# Changing an antibody Fv against a DUF1659 protein

Target, a DUF1659 domain-containing protein from Candidatus Epulonipiscium sp.: MALVTNVTGTKLNLKFQDGDKSISKTYGNIKADATDQNIYDVAKNIASLSEKAVESVKKIVETELAEV

Starting Fv: VH: EVQLVESGGGLVQPGGSLRLSCAASGFSISSYNMHWVRQAPGKGLEWVGWIGAKLGFSDYADSVKGRFTISADTSKNTAYLQMNSLRAEDTAVYYCARGGRKRSYWGQGTLVTVSS VL: DIQMTQSPSSLSASVGDRVTITCRASQDISKLLAWYQQKPGKAPKLLIYSADTLQSGVPSRFSGSGSGTDFTLTISSLQPEDFATYYCQQLYQWPFTFGQGTKVEIK

The site runs from a target helix (Y40 to L49) through a loop (S50 to V54) into a strand (E55 to V57), with Q17 nearby. Binder residues carry HC or LC for heavy or light chain, and unprefixed residues are the target's. Numbering is sequential along each chain. All structures and outcomes here are computed predictions, untested by experiment. Each candidate is compared with the parent sequence, the best design so far.

## Candidate 1

The changes are HC F57Y/LC L91F. HC F57, in CDR-H2, lies against Y40, K44, A47 and V57, while LC L91 grazes L49. The prediction: about the same binding.

The tyrosine adds contact with V54 and LC F91 still only grazes L49, apparently too little to matter. Neither change is kept.

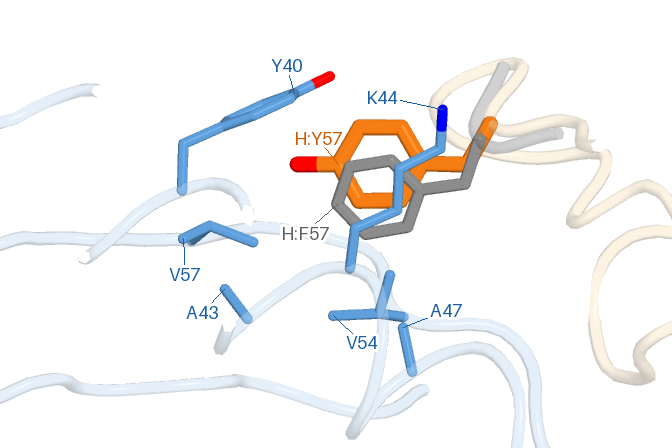
HC F57Y beside target Y40, K44, A47 and V57, with the old side chain gray, the new one orange and target residues blue. Dashes in these pictures mark polar contacts in a single prediction; a bond that most other predictions lack is treated as absent in the text.

## Candidate 2

HC F57W/R103H replaces the same phenylalanine and a CDR-H3 arginine without steady target contact. This variant is a stronger predicted binder and becomes the parent sequence.

HC W57 keeps the old contacts, reaches A43 and V54, and hydrogen-bonds to Y40. HC H103 makes no lasting contact, so the larger ring spanning helix and strand is the likelier contributor, though it is not tested alone.

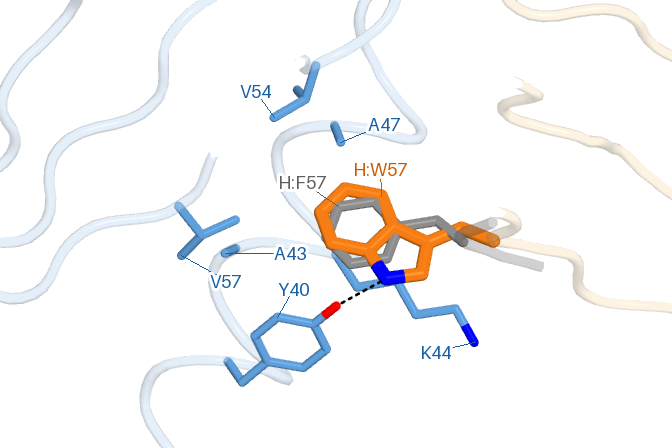
HC F57W among target Y40, A43, K44, A47, V54 and V57.

## Candidate 3

HC R101K/K102E alters CDR-H3, where HC R101 rests on L49 and shares a backbone hydrogen bond with it. HC K102 has no steady partner. Our model estimates that the pair diminishes binding, and it is dropped.

HC K101 only brushes L49, and HC E102 lies near the acidic E51. Lost packing or repulsion may matter in this arrangement of the loop.

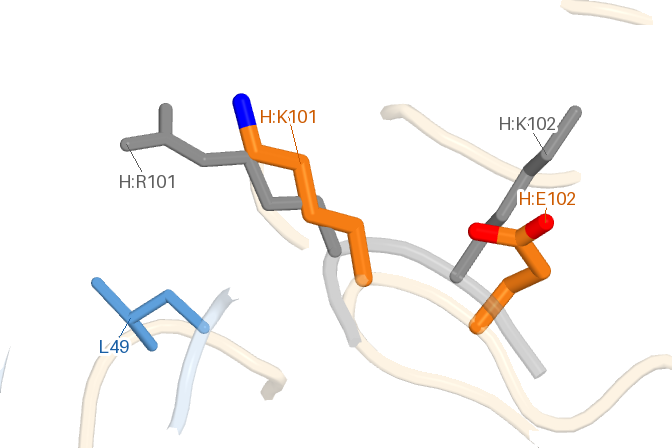
HC R101K/K102E with target L49.

## Candidate 4

HC R98 forms a salt bridge with E51, and HC G100 skims S48 through E51. The changes here are HC R98L/G100N: predicted binding worsens greatly.

The model cannot place the binder reliably, so there are no new contacts to interpret. Removing a positive charge near E51 is one possible cause. The parent sequence stays.

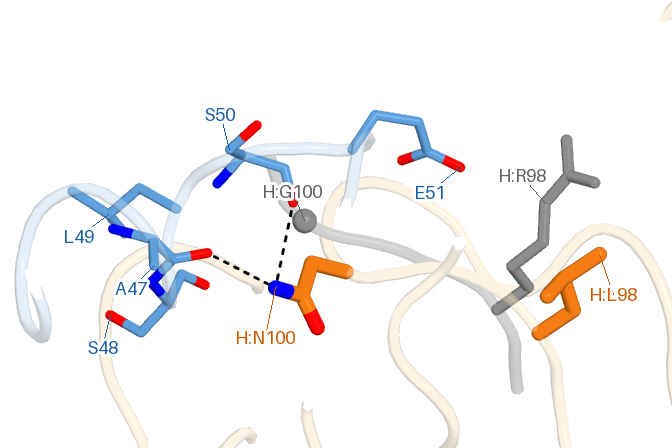
HC R98L/G100N beside target A47 through E51.

## Candidate 5

HC Y32S/L55N/W57F replaces the tyrosine against E51 and K52, the leucine against V54 and E55, and the tryptophan bonded to Y40. Modeling suggests that the binder loses affinity.

No dependable pose emerges. Smaller or more polar side chains plausibly cover less of the site, but their effects cannot be separated. None is kept.

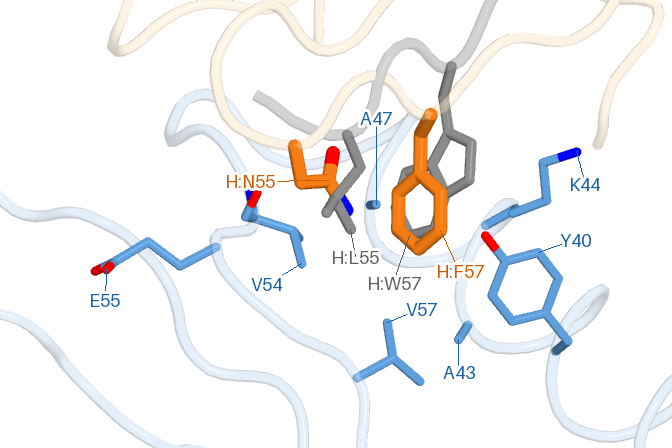
HC L55N/W57F near target Y40, K44, V54 and E55.

## Candidate 6

HC G100F/LC Q93A/LC W94L changes residues with only glancing contacts: the glycine with S48 through E51, the glutamine with L49, and the tryptophan with N45 and S48. The prediction: a better binder, and the new parent sequence.

LC L94 settles against S48, while HC F100 and LC A93 remain peripheral. The HC H103 backbone gains a hydrogen bond to E51, although the salt bridges from HC D59 to K44 and HC R98 to E51 disappear. A closer fit at the helix end may outweigh those losses.

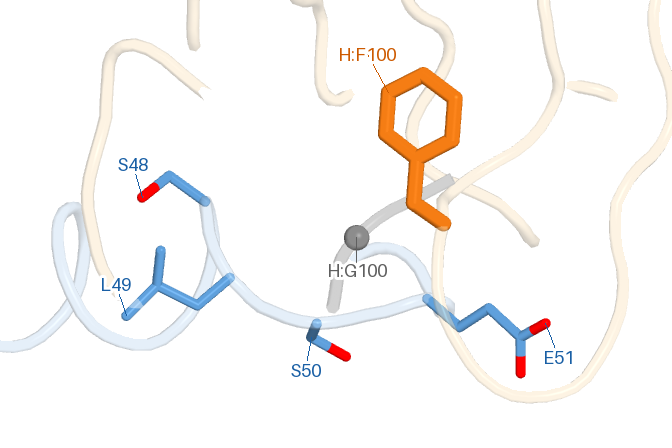
HC G100F beside target S48, L49, S50 and E51.

## Candidate 7

HC S31, in CDR-H1, touches Q17 and bonds backbone to backbone with A53. LC Y92 brushes L49. The HC S31R/LC Y92L variant is about level with the parent sequence in predicted binding and is not kept.

These contacts all persist, probably because they depend little on side-chain identity.

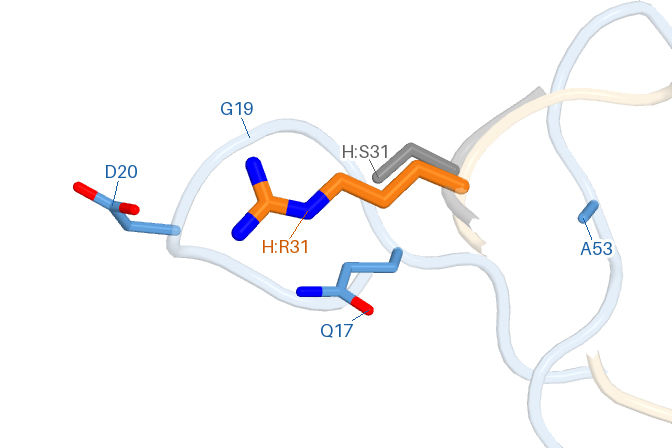
HC S31R near target Q17, G19, D20 and A53.

## Candidate 8

HC S30A/S31P changes that serine again, along with its neighbor, which skims Q17 and A53. Our model estimates essentially no change in binding, so the parent sequence stays.

HC P31 retains the Q17 contact and the A53 bond. Proline has no amide hydrogen, so the bond presumably uses its carbonyl.

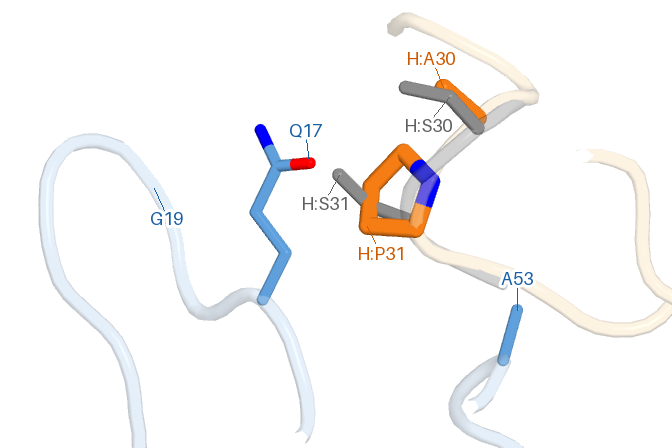
HC S30A/S31P near target Q17, G19 and A53.

## Candidate 9

HC G99 lightly touches E51, LC L91 grazes L49, and LC F96 rests against L49. Here we follow HC G99D/LC L91M/LC F96T: predicted binding worsens sharply, and the set is discarded.

HC D99 presses a negative charge against E51, which loses its bond to the HC H103 backbone. LC T96 loses hold of the target, while LC M91 still grazes L49. Repulsion and lost hydrophobic cover are both plausible causes.

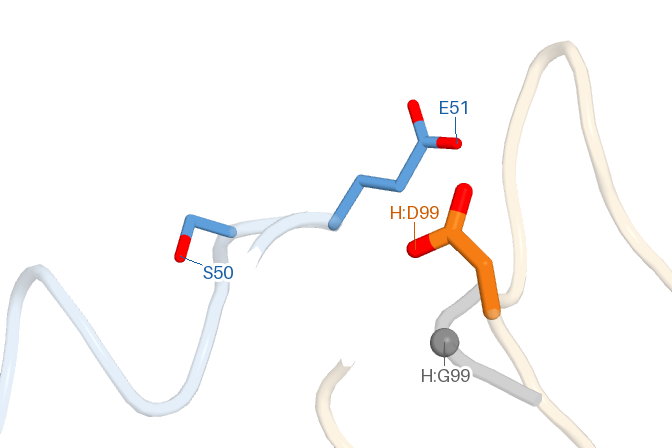
HC G99D beside target S50 and E51.

## Candidate 10

LC A93F/L94A alters CDR-L3, where the alanine brushes L49 and the leucine sits against S48. Modeling suggests a large loss of affinity, so neither change is kept.

LC F93 reaches N45, but LC A94 has no steady contact. Alanine may be too short to replace the leucine's packing.

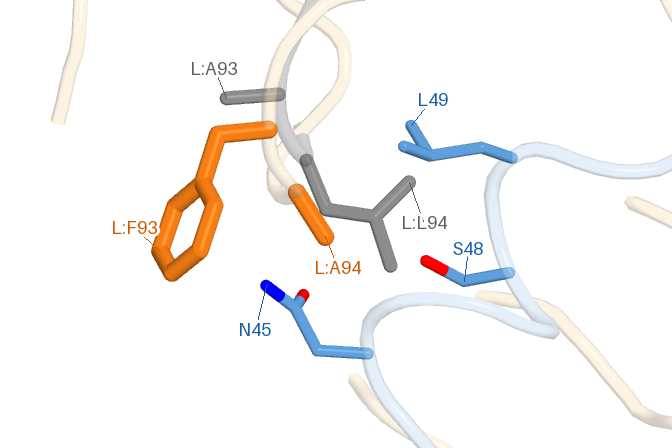
LC A93F/L94A with target N45, S48 and L49.

## Candidate 11

HC H103R/LC L94W restores two starting residues, replacing the histidine whose backbone bonds to E51 and the leucine on S48. The prediction: a far worse binder, which is set aside.

Both restored residues make only faint contact, and the returning HC D59 salt bridge to K44 does not compensate. This suggests that close fit at E51, S48 or both matters more here.

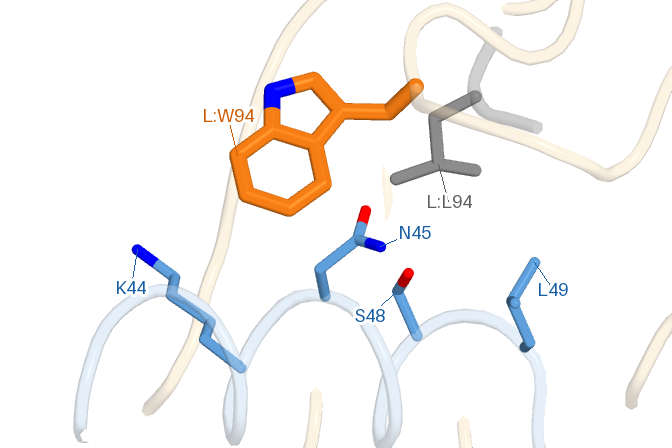
LC L94W near target K44, N45, S48 and L49.

## Candidate 12

HC S30 skims Q17 and A53, and HC F100 just reaches E51. The HC S30F/F100N variant is a much weaker predicted binder than the parent sequence and is dropped.

Its placement is uncertain, and the slight original contacts do not explain the loss. Both candidates with HC N100 fare very poorly, but each carries another change.

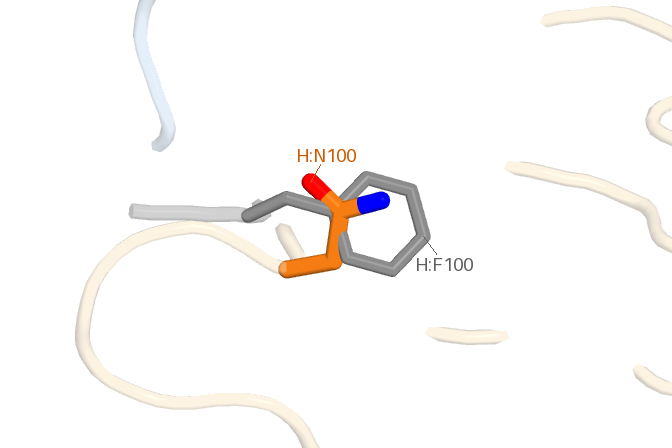
HC F100N, with no target residue near enough to draw.

## Candidate 13

HC W50T/LC L94H replaces the CDR-H2 tryptophan lying across K44, A47 and S48, and the leucine on S48. Our model estimates greatly diminished binding, and the parent sequence stays.

LC H94 contacts S48 and L49 and hydrogen-bonds to the S48 backbone. HC T50, however, only grazes S48, and the HC S58 backbone loses its bond to K44. Losing the broad ring against the helix is the likelier cause.

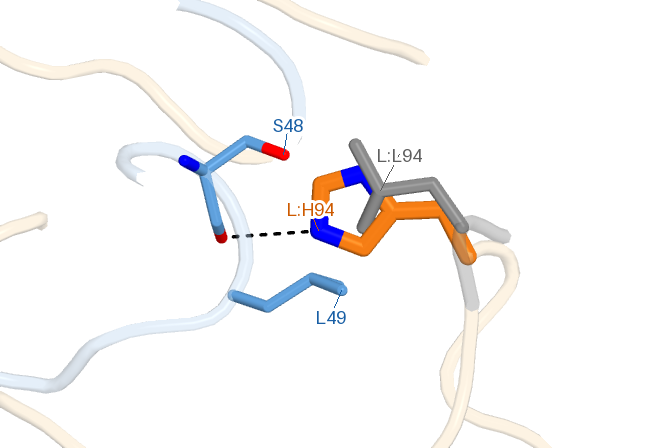
LC L94H beside target S48 and L49.

## Candidate 14

HC I29, in CDR-H1, has no steady target contact. HC R101 bonds to the L49 backbone and leans on E51. The changes examined are HC I29V/R101K: predicted binding improves, and both enter the parent sequence.

HC K101 lies against E51 and hydrogen-bonds to it through its backbone, and the HC D59 salt bridge to K44 returns. HC V29 stays out of steady contact. The same lysine appears in candidate 3, so its value may depend on the surrounding loop or the accompanying change.

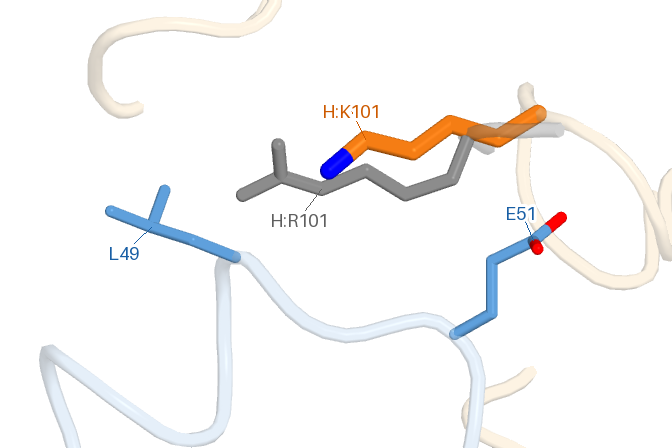
HC R101K with target L49 and E51.

## Candidate 15

HC S58T/K102E changes residues whose backbones hydrogen-bond to K44 and E51, respectively. Modeling suggests that the binder retains about the same affinity. Neither change is carried forward.

Both bonds survive. Unlike in candidate 3, HC E102 shows no close approach of like charges, perhaps because its side chain now points away from E51.

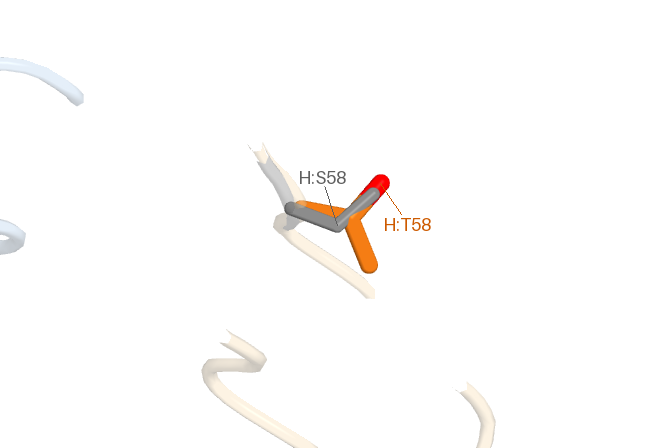
HC S58T, with no target residue within drawing distance.

## Candidate 16

HC S31R/D59F/R98K replaces the serine at Q17 and A53, the aspartate paired with K44, and an arginine now only grazing E51. The prediction: a far worse binder, so the parent sequence stands.

HC R31 adds a bond to the G19 backbone, and HC K98 still grazes E51. HC F59 makes no steady contact, and K44 also loses HC W50 and HC S58. Since HC S31R is tolerated in candidate 7, disruption around K44 is the leading explanation.

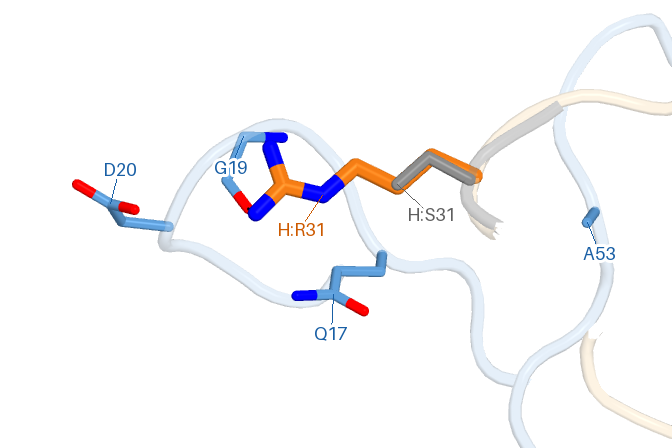
HC S31R beside target Q17, G19, D20 and A53.

## Candidate 17

HC Y32 rests against K52, and HC G99 skims E51. The HC Y32R/G99D variant is predicted to bind much more weakly than the parent sequence and is dropped.

HC R32 makes only faint contacts. HC D99 again crowds E51, which loses its bonds to the HC F100 and HC K101 backbones. The parallel with candidate 9 supports repulsion, though the lost tyrosine may contribute.

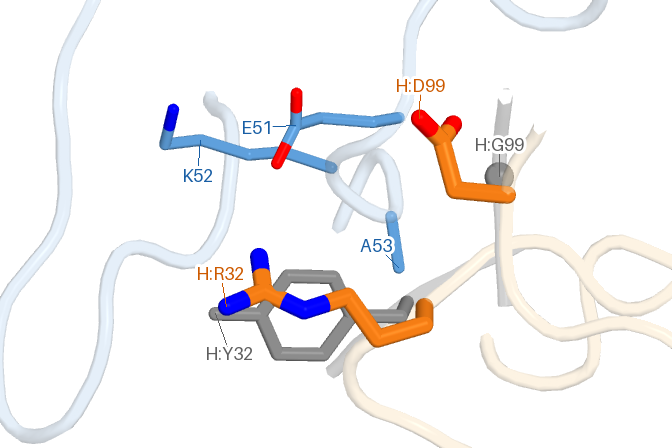
HC Y32R/G99D near target E51, K52 and A53.

## The resulting design

The best design overall is candidate 14: VH: EVQLVESGGGLVQPGGSLRLSCAASGFSVSSYNMHWVRQAPGKGLEWVGWIGAKLGWSDYADSVKGRFTISADTSKNTAYLQMNSLRAEDTAVYYCARGFKKHSYWGQGTLVTVSS VL: DIQMTQSPSSLSASVGDRVTITCRASQDISKLLAWYQQKPGKAPKLLIYSADTLQSGVPSRFSGSGSGTDFTLTISSLQPEDFATYYCQQLYALPFTFGQGTKVEIK

It carries HC I29V/F57W/G100F/R101K/R103H and LC Q93A/W94L. Its predicted binding is far better than that of the starting Fv, with moderate confidence in the modeled interface.

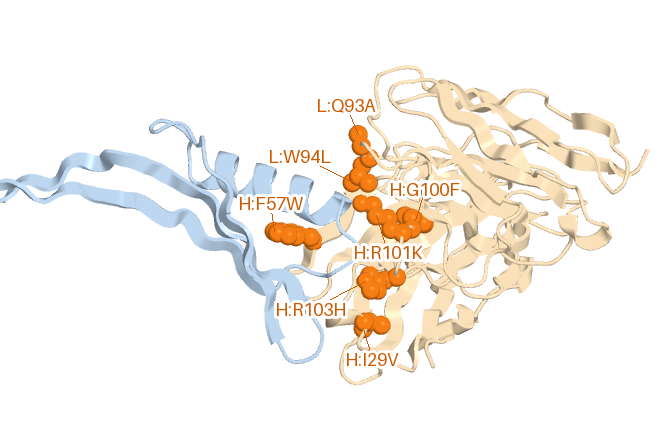
The whole complex, with the target pale blue, the binder pale orange and side chains that differ from the start as orange spheres.

## What this target wants

Along the helix and strand, the predictions favor broad aromatic side chains: HC W57 between Y40 and V57, HC W50 across K44 to S48, and LC F96 on L49. They favor a medium-sized leucine at LC 94 against S48, and an acid at HC 59 near K44. HC Y32 and HC L55 extend the packing over K52, V54 and E55.

At the target loop, they favor hydrogen bonds involving backbone. HC N33 bonds to the main chain of A47, S50 and E51, while the backbone from HC 100 to 104 gathers around E51, with phenylalanine, lysine and histidine at HC 100, 101 and 103. HC 31, which also bonds through its backbone, tolerates very different side chains.

Every candidate combines changes, so preferences at single positions remain inferences. Within that limit, the predictions argue against an acid at HC 99, asparagine at HC 100, alanine or tryptophan at LC 94, and small replacements for the rings at HC 50 and LC 96.